Researcher: The target is an anti-sigma factor antagonist from Cryptosporangium.

Target sequence: MRERQGRAVGARSATRSKPESFGRLRVTVDDREHYALVTVAGEVDVTTGSQLREPLHELVEQRKHRHVVDLREVTFLDSTGLGILVSDHKRLRDRDGSLHVVTVPGIVSRVFRLTGVDRVVPLVDTIEQAEEALGLSPNRP

Starting minibinder sequence: SKKELLEELKEAKVDFFMSESKEEQKKNMKKVEKLLKKFVKSNPDDDSELLARVFAGIRDVKLQ

A model of the two together, with the target as the first chain:
Amino acid sequence: MRERQGRAVGARSATRSKPESFGRLRVTVDDREHYALVTVAGEVDVTTGSQLREPLHELVEQRKHRHVVDLREVTFLDSTGLGILVSDHKRLRDRDGSLHVVTVPGIVSRVFRLTGVDRVVPLVDTIEQAEEALGLSPNRP
Amino acid sequence: SKKELLEELKEAKVDFFMSESKEEQKKNMKKVEKLLKKFVKSNPDDDSELLARVFAGIRDVKLQ
Repeated sequence: MRERQGRAVGARSATRSKPESFGRLRVTVDDREHYALVTVAGEVDVTTGSQLREPLHELVEQRKHRHVVDLREVTFLDSTGLGILVSDHKRLRDRDGSLHVVTVPGIVSRVFRLTGVDRVVPLVDTIEQAEEALGLSPNRP
Repeated sequence: SKKELLEELKEAKVDFFMSESKEEQKKNMKKVEKLLKKFVKSNPDDDSELLARVFAGIRDVKLQ
């Protein structure tokens, strides 16, 4: 059943993401013009960590060296998750890239502060702030 | 004091995540485990409970 996939979508699905969703974690990658947006929802631990690690590795292999990782819908992040993010930060730094992590006040941001990882990995409050740090924000005001 | 031990633990945790070899990672992991046990015993509060949850799987962390 082609489902009339020939809906004649003249426009390509250029930003179509391929979420990897098993159990307690969902990761979506949006390949934007100047950075990759990685949106994470659920719990990051040893049993789910590969679902985050693998897309980040793949982006580096594709020479996408500017990552914005949005953790605002993450409900818990343990040492596995922190290790994945610090490793990504180091890989990107070695390639003149950068990692920005989007959080909100709550358990995840508290984990960054209590571990000291916020001293290594930049935290921002919004995707727009990450874009500003990358020099990409439209100048509206 | 809680502040002093928490700062010592933060330094050990950062050293762990920044490890560049499996040998270094294992050594740093043992230091984190030791300091964390001490912190939890001395400071049974929400912070120590959260840190214990965060590092429960420290032995399974892959850094490279």

All structures and outcomes here are computed rather than measured, so every effect on binding is a prediction.

What does V61→E do to the binder?

Modeller: It is predicted to be very damaging. The binder's V61, in a loop near its C-terminus, rests against target S79, whereas glutamate finds no stable partner. The salt bridge from binder E7 to target R119 also disappears. A charge probably suits this spot less well than a small hydrophobic group, and valine stays.

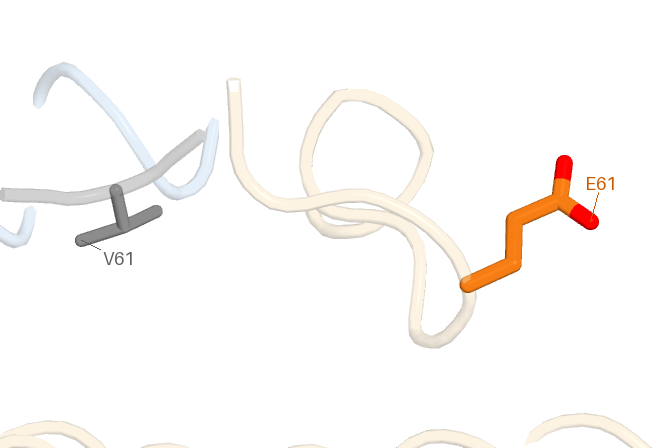
V61→E, with the old binder laid onto the new pose, the old side chain gray and the new one orange; target residues are blue in close-ups, but none is near enough to draw here. These views use one predicted model apiece and draw its polar contacts as dashes; the text counts only contacts that most of the models share.

Researcher: What about G57→N/Q64→N?

Modeller: This mutant is predicted to bind more tightly and becomes the best design so far. In helix 3, binder G57 only grazes target S79, while asparagine also brushes V46 and D78. At the binder's tip, N64 keeps a faint contact with target S87 and approaches H57 and R91. These light polar additions may improve the fit, but neither mutation can be credited alone.

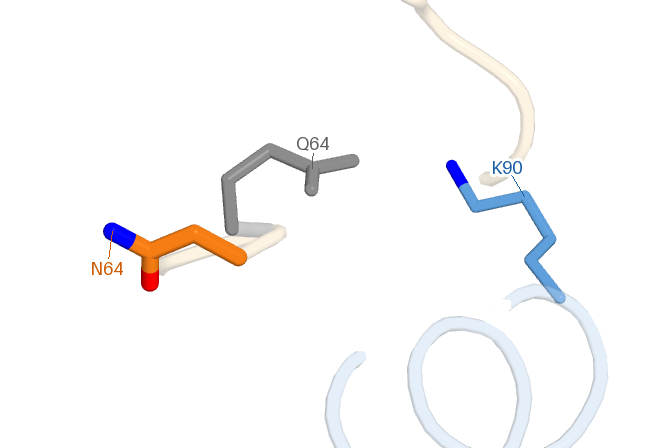
Q64→N, shown with target K90.

Researcher: How does L51→E fare on that new background?

Modeller: It is predicted to be tolerated, with no gain, so leucine stays. Either side chain reaches target L114 from helix 3, although binder K10 loses its packing against target L114 and T115. Glutamate's methylene groups may supply enough of the contact that leucine makes.

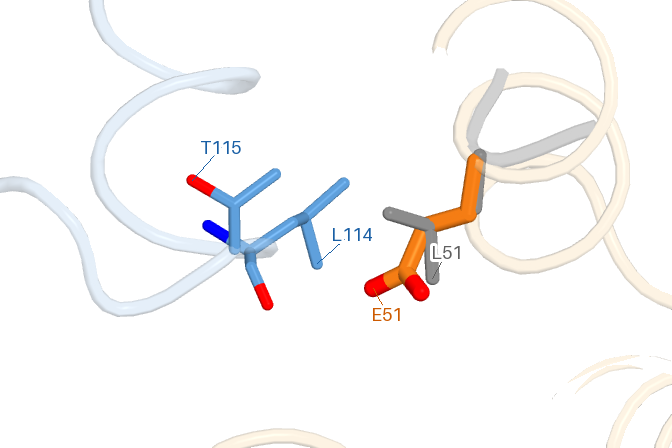
L51→E beside target L114 and T115.

Researcher: And F17→I/N64→A?

Modeller: Much weaker binding is predicted, and neither mutation is kept. From helix 1, binder F17 spreads across target S79, L82, G83, V86 and V117, while isoleucine retains only L82. Binder A64 just skims target S87. Losing the broad aromatic surface is a plausible cause, though the pair does not separate the effects.

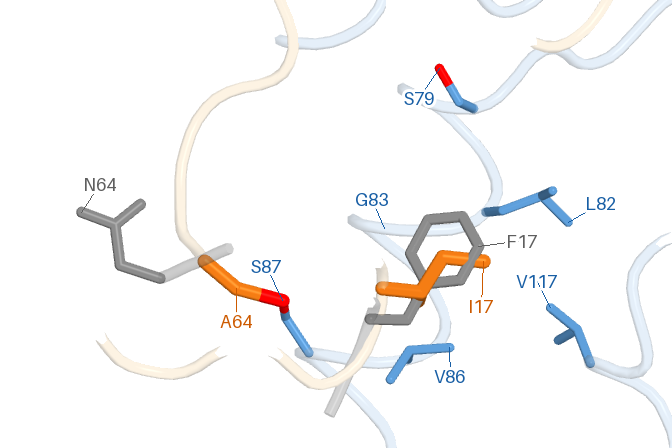
F17→I/N64→A with target S79, L82, G83, V86, S87 and V117.

Researcher: What happens with R53→N/N57→Q in the binder's helix 3?

Modeller: The pair is predicted to be severely damaging and is dropped. Beforehand, binder R53 lies against target F76, and binder N57 sits lightly by target V46, D78 and S79. The mutant cannot be placed reliably on the target, so it is unclear whether shortening one side chain or lengthening the other matters more.

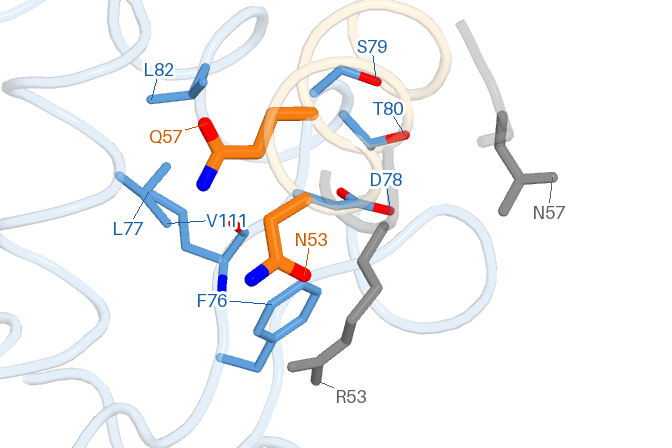
R53→N/N57→Q laid onto the earlier design's pose, with target residues including F76, D78 and S79.

Researcher: What is predicted for V14→L/F17→Q in helix 1?

Modeller: It is expected to bind far more weakly, so both original residues stay. Binder V14 normally fits against target G116, next to the largely nonpolar patch under binder F17. Leucine might crowd that spot, and glutamine might cover the patch poorly, but the mutant has no dependable pose to support either idea.

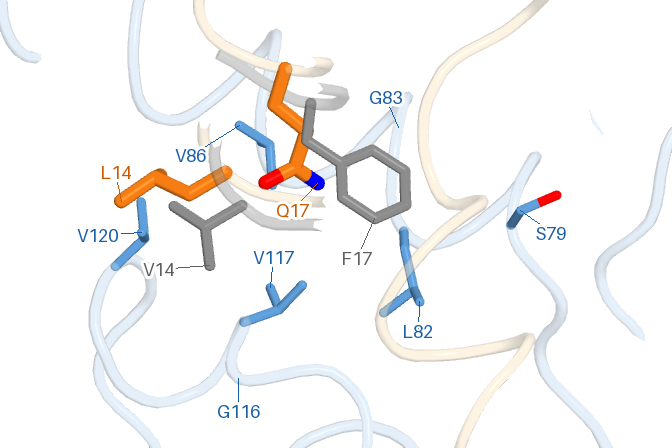
V14→L/F17→Q laid onto the earlier design's pose, with target residues including L82, V86, G116 and V117.

Researcher: Binder K10 is close to another positive charge, target R119. What does K10→L do?

Modeller: It is predicted to be highly damaging. From helix 1, lysine hydrogen-bonds to the backbone of target R113 and runs along L114, T115, G116 and R119. Leucine hardly reaches target T115, and binder E7 loses its salt bridge to target R119. Lysine's reach and polar tip apparently outweigh any repulsion, and it is retained.

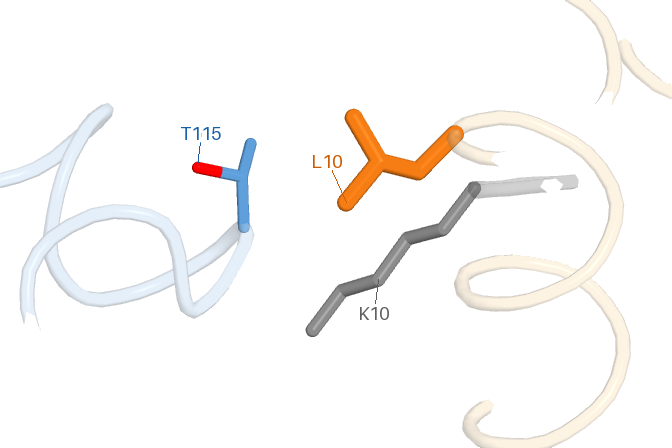
K10→L, with the old binder laid onto the new pose and target T115 drawn.

Researcher: And S19→Q, in the loop after helix 1?

Modeller: This mutant is predicted to bind much more weakly and is set aside. Serine and glutamine both hydrogen-bond to target K90 through their backbone, so the contacts do not explain the loss.

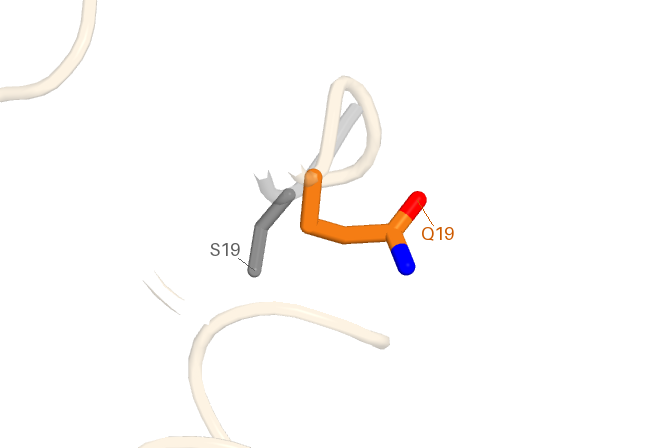
S19→Q, with no target residue near enough to draw.

Researcher: What does F17→I do by itself?

Modeller: Alone, it is still predicted to be very damaging. Isoleucine keeps the backbone hydrogen bond to target K90, but the pose shifts. It now meets target G116, V117 and V120, while binder F16 moves onto target L82 and G83. Binder E7 loses its salt bridge, and binder K10 its hydrogen bond. F17 stays, and its ring seems to keep helix 1 aligned.

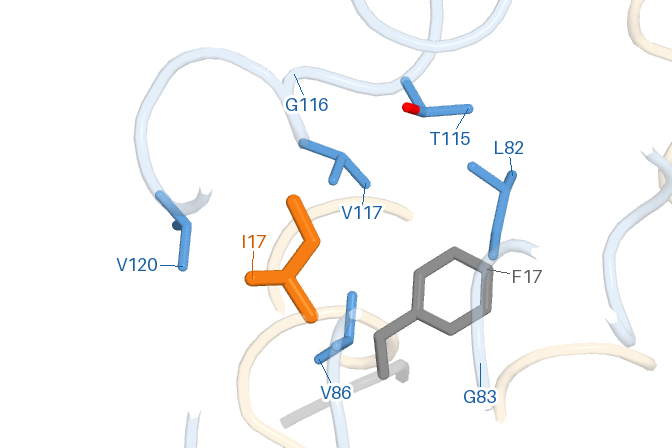
F17→I with target residues including L82, G83, G116, V117 and V120.

Researcher: How about L50→N/K62→H?

Modeller: Binding is predicted to be far weaker, and neither is carried forward. In helix 3, binder L50 nestles among target I107, R110, V111 and L114, whereas binder K62, in the terminal loop, only grazes target R53 and S87. The mutant's placement is too uncertain to give contacts. A polar amide in leucine's hydrophobic site is the likelier culprit, though histidine may contribute.

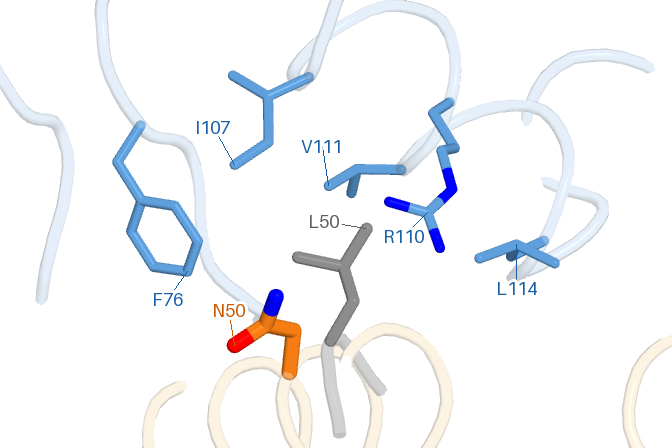
L50→N laid onto the earlier design's pose, with target F76, I107, R110, V111 and L114.

Researcher: What comes of K13→Q in helix 1?

Modeller: It is predicted to be advantageous, and joins G57→N/Q64→N in the best design so far. Like lysine, glutamine lies against target T115 and hydrogen-bonds to the backbone of L114, but it also bonds to the backbone of T115. Elsewhere, binder L50 takes over from V54 against target F76, and binder N64 gains a backbone hydrogen bond to target R53. A neutral side chain may suit this arginine-rich stretch of the target better.

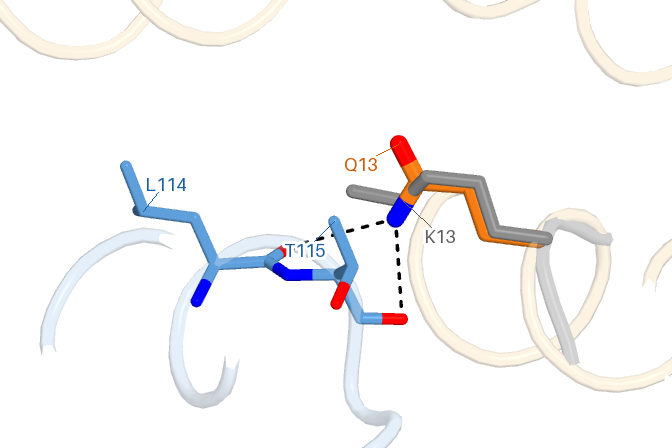
K13→Q beside target L114 and T115.

Researcher: What if that glutamine is then shortened, with Q13→S?

Modeller: Predicted binding is about the same, and glutamine stays. Serine still touches target T115 but loses the hydrogen bonds to the L114 and T115 backbone. Those bonds therefore look dispensable, and the earlier gain may owe more to removing lysine's charge or length.

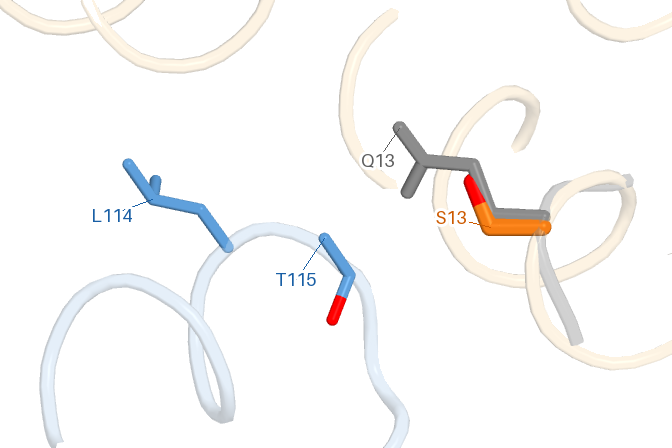
Q13→S beside target L114 and T115.

Researcher: And D47→M in helix 3?

Modeller: Methionine is predicted to be tolerated, but is not adopted. It gives up aspartate's salt bridge to target R110 while keeping contact with L114. Either that bridge contributes little, or new contacts compensate, such as binder L63 against target G83.

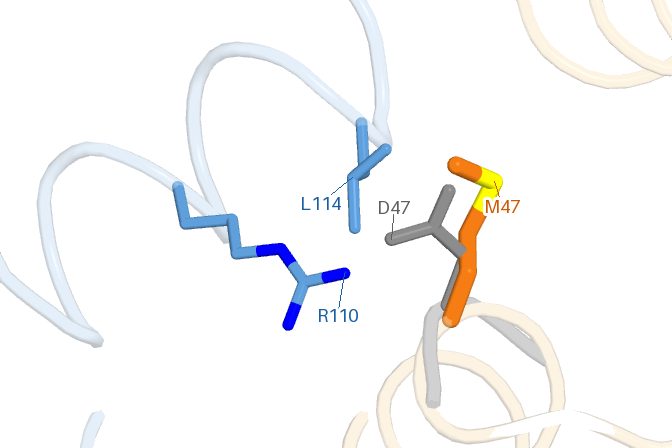
D47→M with target R110 and L114.

Researcher: What does K62→Q do in the terminal loop?

Modeller: It leaves predicted binding essentially unchanged, so lysine remains. Both side chains lean on target R53, and the backbone hydrogen bond of binder N64 switches from target R53 to R91. The positive charge seems unimportant here.

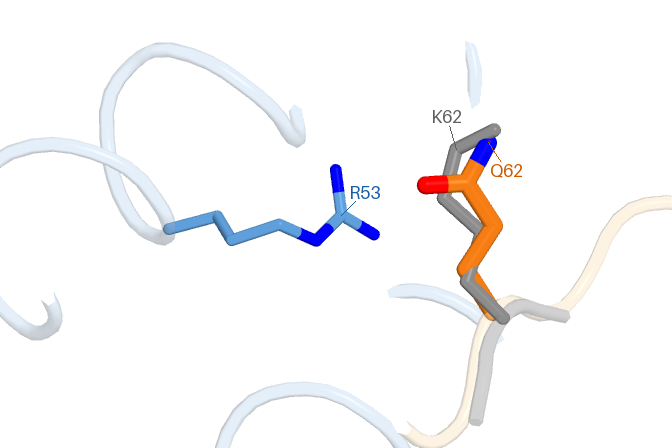
K62→Q next to target R53.

Researcher: What about R53→H, at the binder's own position 53?

Modeller: That is predicted to be tolerated, without displacing the best design so far. Histidine meets target F76 as arginine does, although binder L50 loses contact with target F76 and L114. Both side chains have a flat group, which may be enough against an aromatic ring.

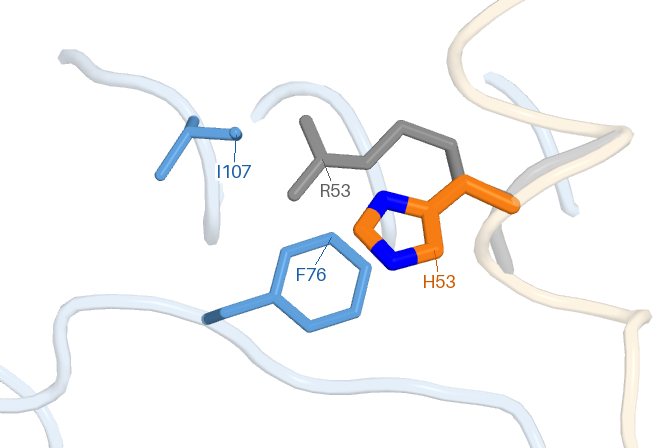
Binder R53→H with target F76 and I107.

Researcher: How does F17→V compare with the best design so far?

Modeller: It is predicted to bind more weakly and is not kept. Valine holds the backbone hydrogen bond to target K90 and the contact with V86, but lets go of S79, L82, G83 and V117. That again suggests the ring's coverage matters. The penalty is milder than with isoleucine, albeit on a different background, so size alone may not explain it.

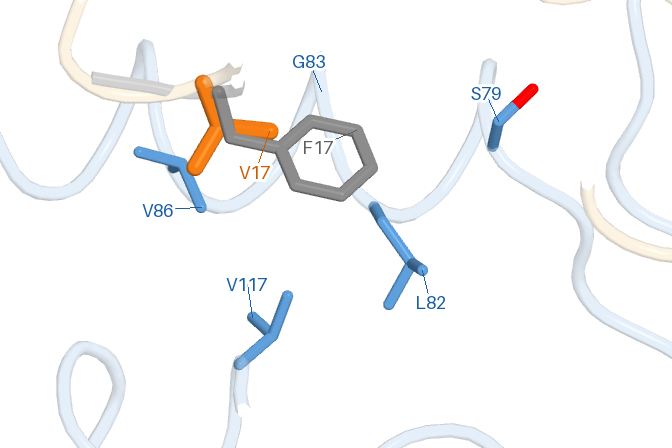
F17→V with target S79, L82, G83, V86 and V117.

Researcher: And D47→E/V54→I, both in helix 3?

Modeller: Together they are predicted to be tolerated, with no benefit, and neither is kept. Glutamate stays against target L114 but lacks the salt bridge to R110. Isoleucine preserves valine's contacts with target D78, S79 and V111 and its backbone hydrogen bonds to S79, and also reaches T115. There appears to be room for the extra carbon, although binder L50 loses touch with target V111.

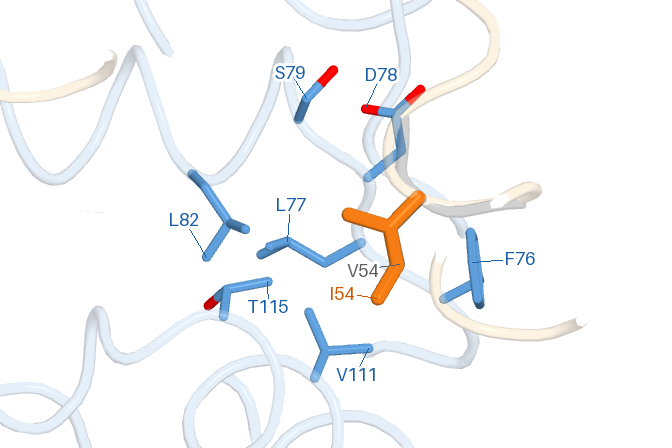
V54→I with target residues including D78, S79, V111 and T115.

Researcher: Which design is best overall?

Modeller: The one carrying K13→Q/G57→N/Q64→N. It is predicted to bind much more tightly than the starting design, and its interface is modelled with confidence.

Final sequence: SKKELLEELKEAQVDFFMSESKEEQKKNMKKVEKLLKKFVKSNPDDDSELLARVFANIRDVKLN

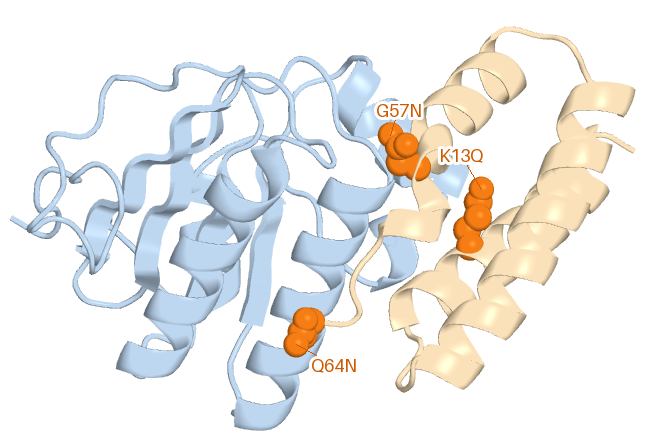
The whole final complex, with the target pale blue, the binder pale orange and the side chains that differ from the start as orange spheres.

Researcher: What does this target want from a binder?

Modeller: The predictions favor hydrophobic contacts from helices 1 and 3, supported by hydrogen bonds involving the backbone. On binder helix 1, they favor aromatic F17 over target L82, G83, V86 and V117, long, polar-tipped K10 reaching the backbone of target R113, and a neutral polar residue at 13. On helix 3, the modelled interface rests on binder L50 by target I107, V111 and L114, and on a branched hydrophobic residue at 54 whose backbone pairs with target S79, though neither position is varied alone. Further along the binder, they favor valine at 61 and the asparagines at 57 and 64 as a pair.

Binder positions 47, 51, 53 and 62 each accept a substitution that keeps their packing, even with a change of charge. The predictions argue against replacing the binder's F17 with a smaller aliphatic residue, and against leucine at 10, glutamine at 19 or glutamate at 61. Polar amides at 17, 50 or 53 also look unfavorable, though that evidence comes only from double mutants.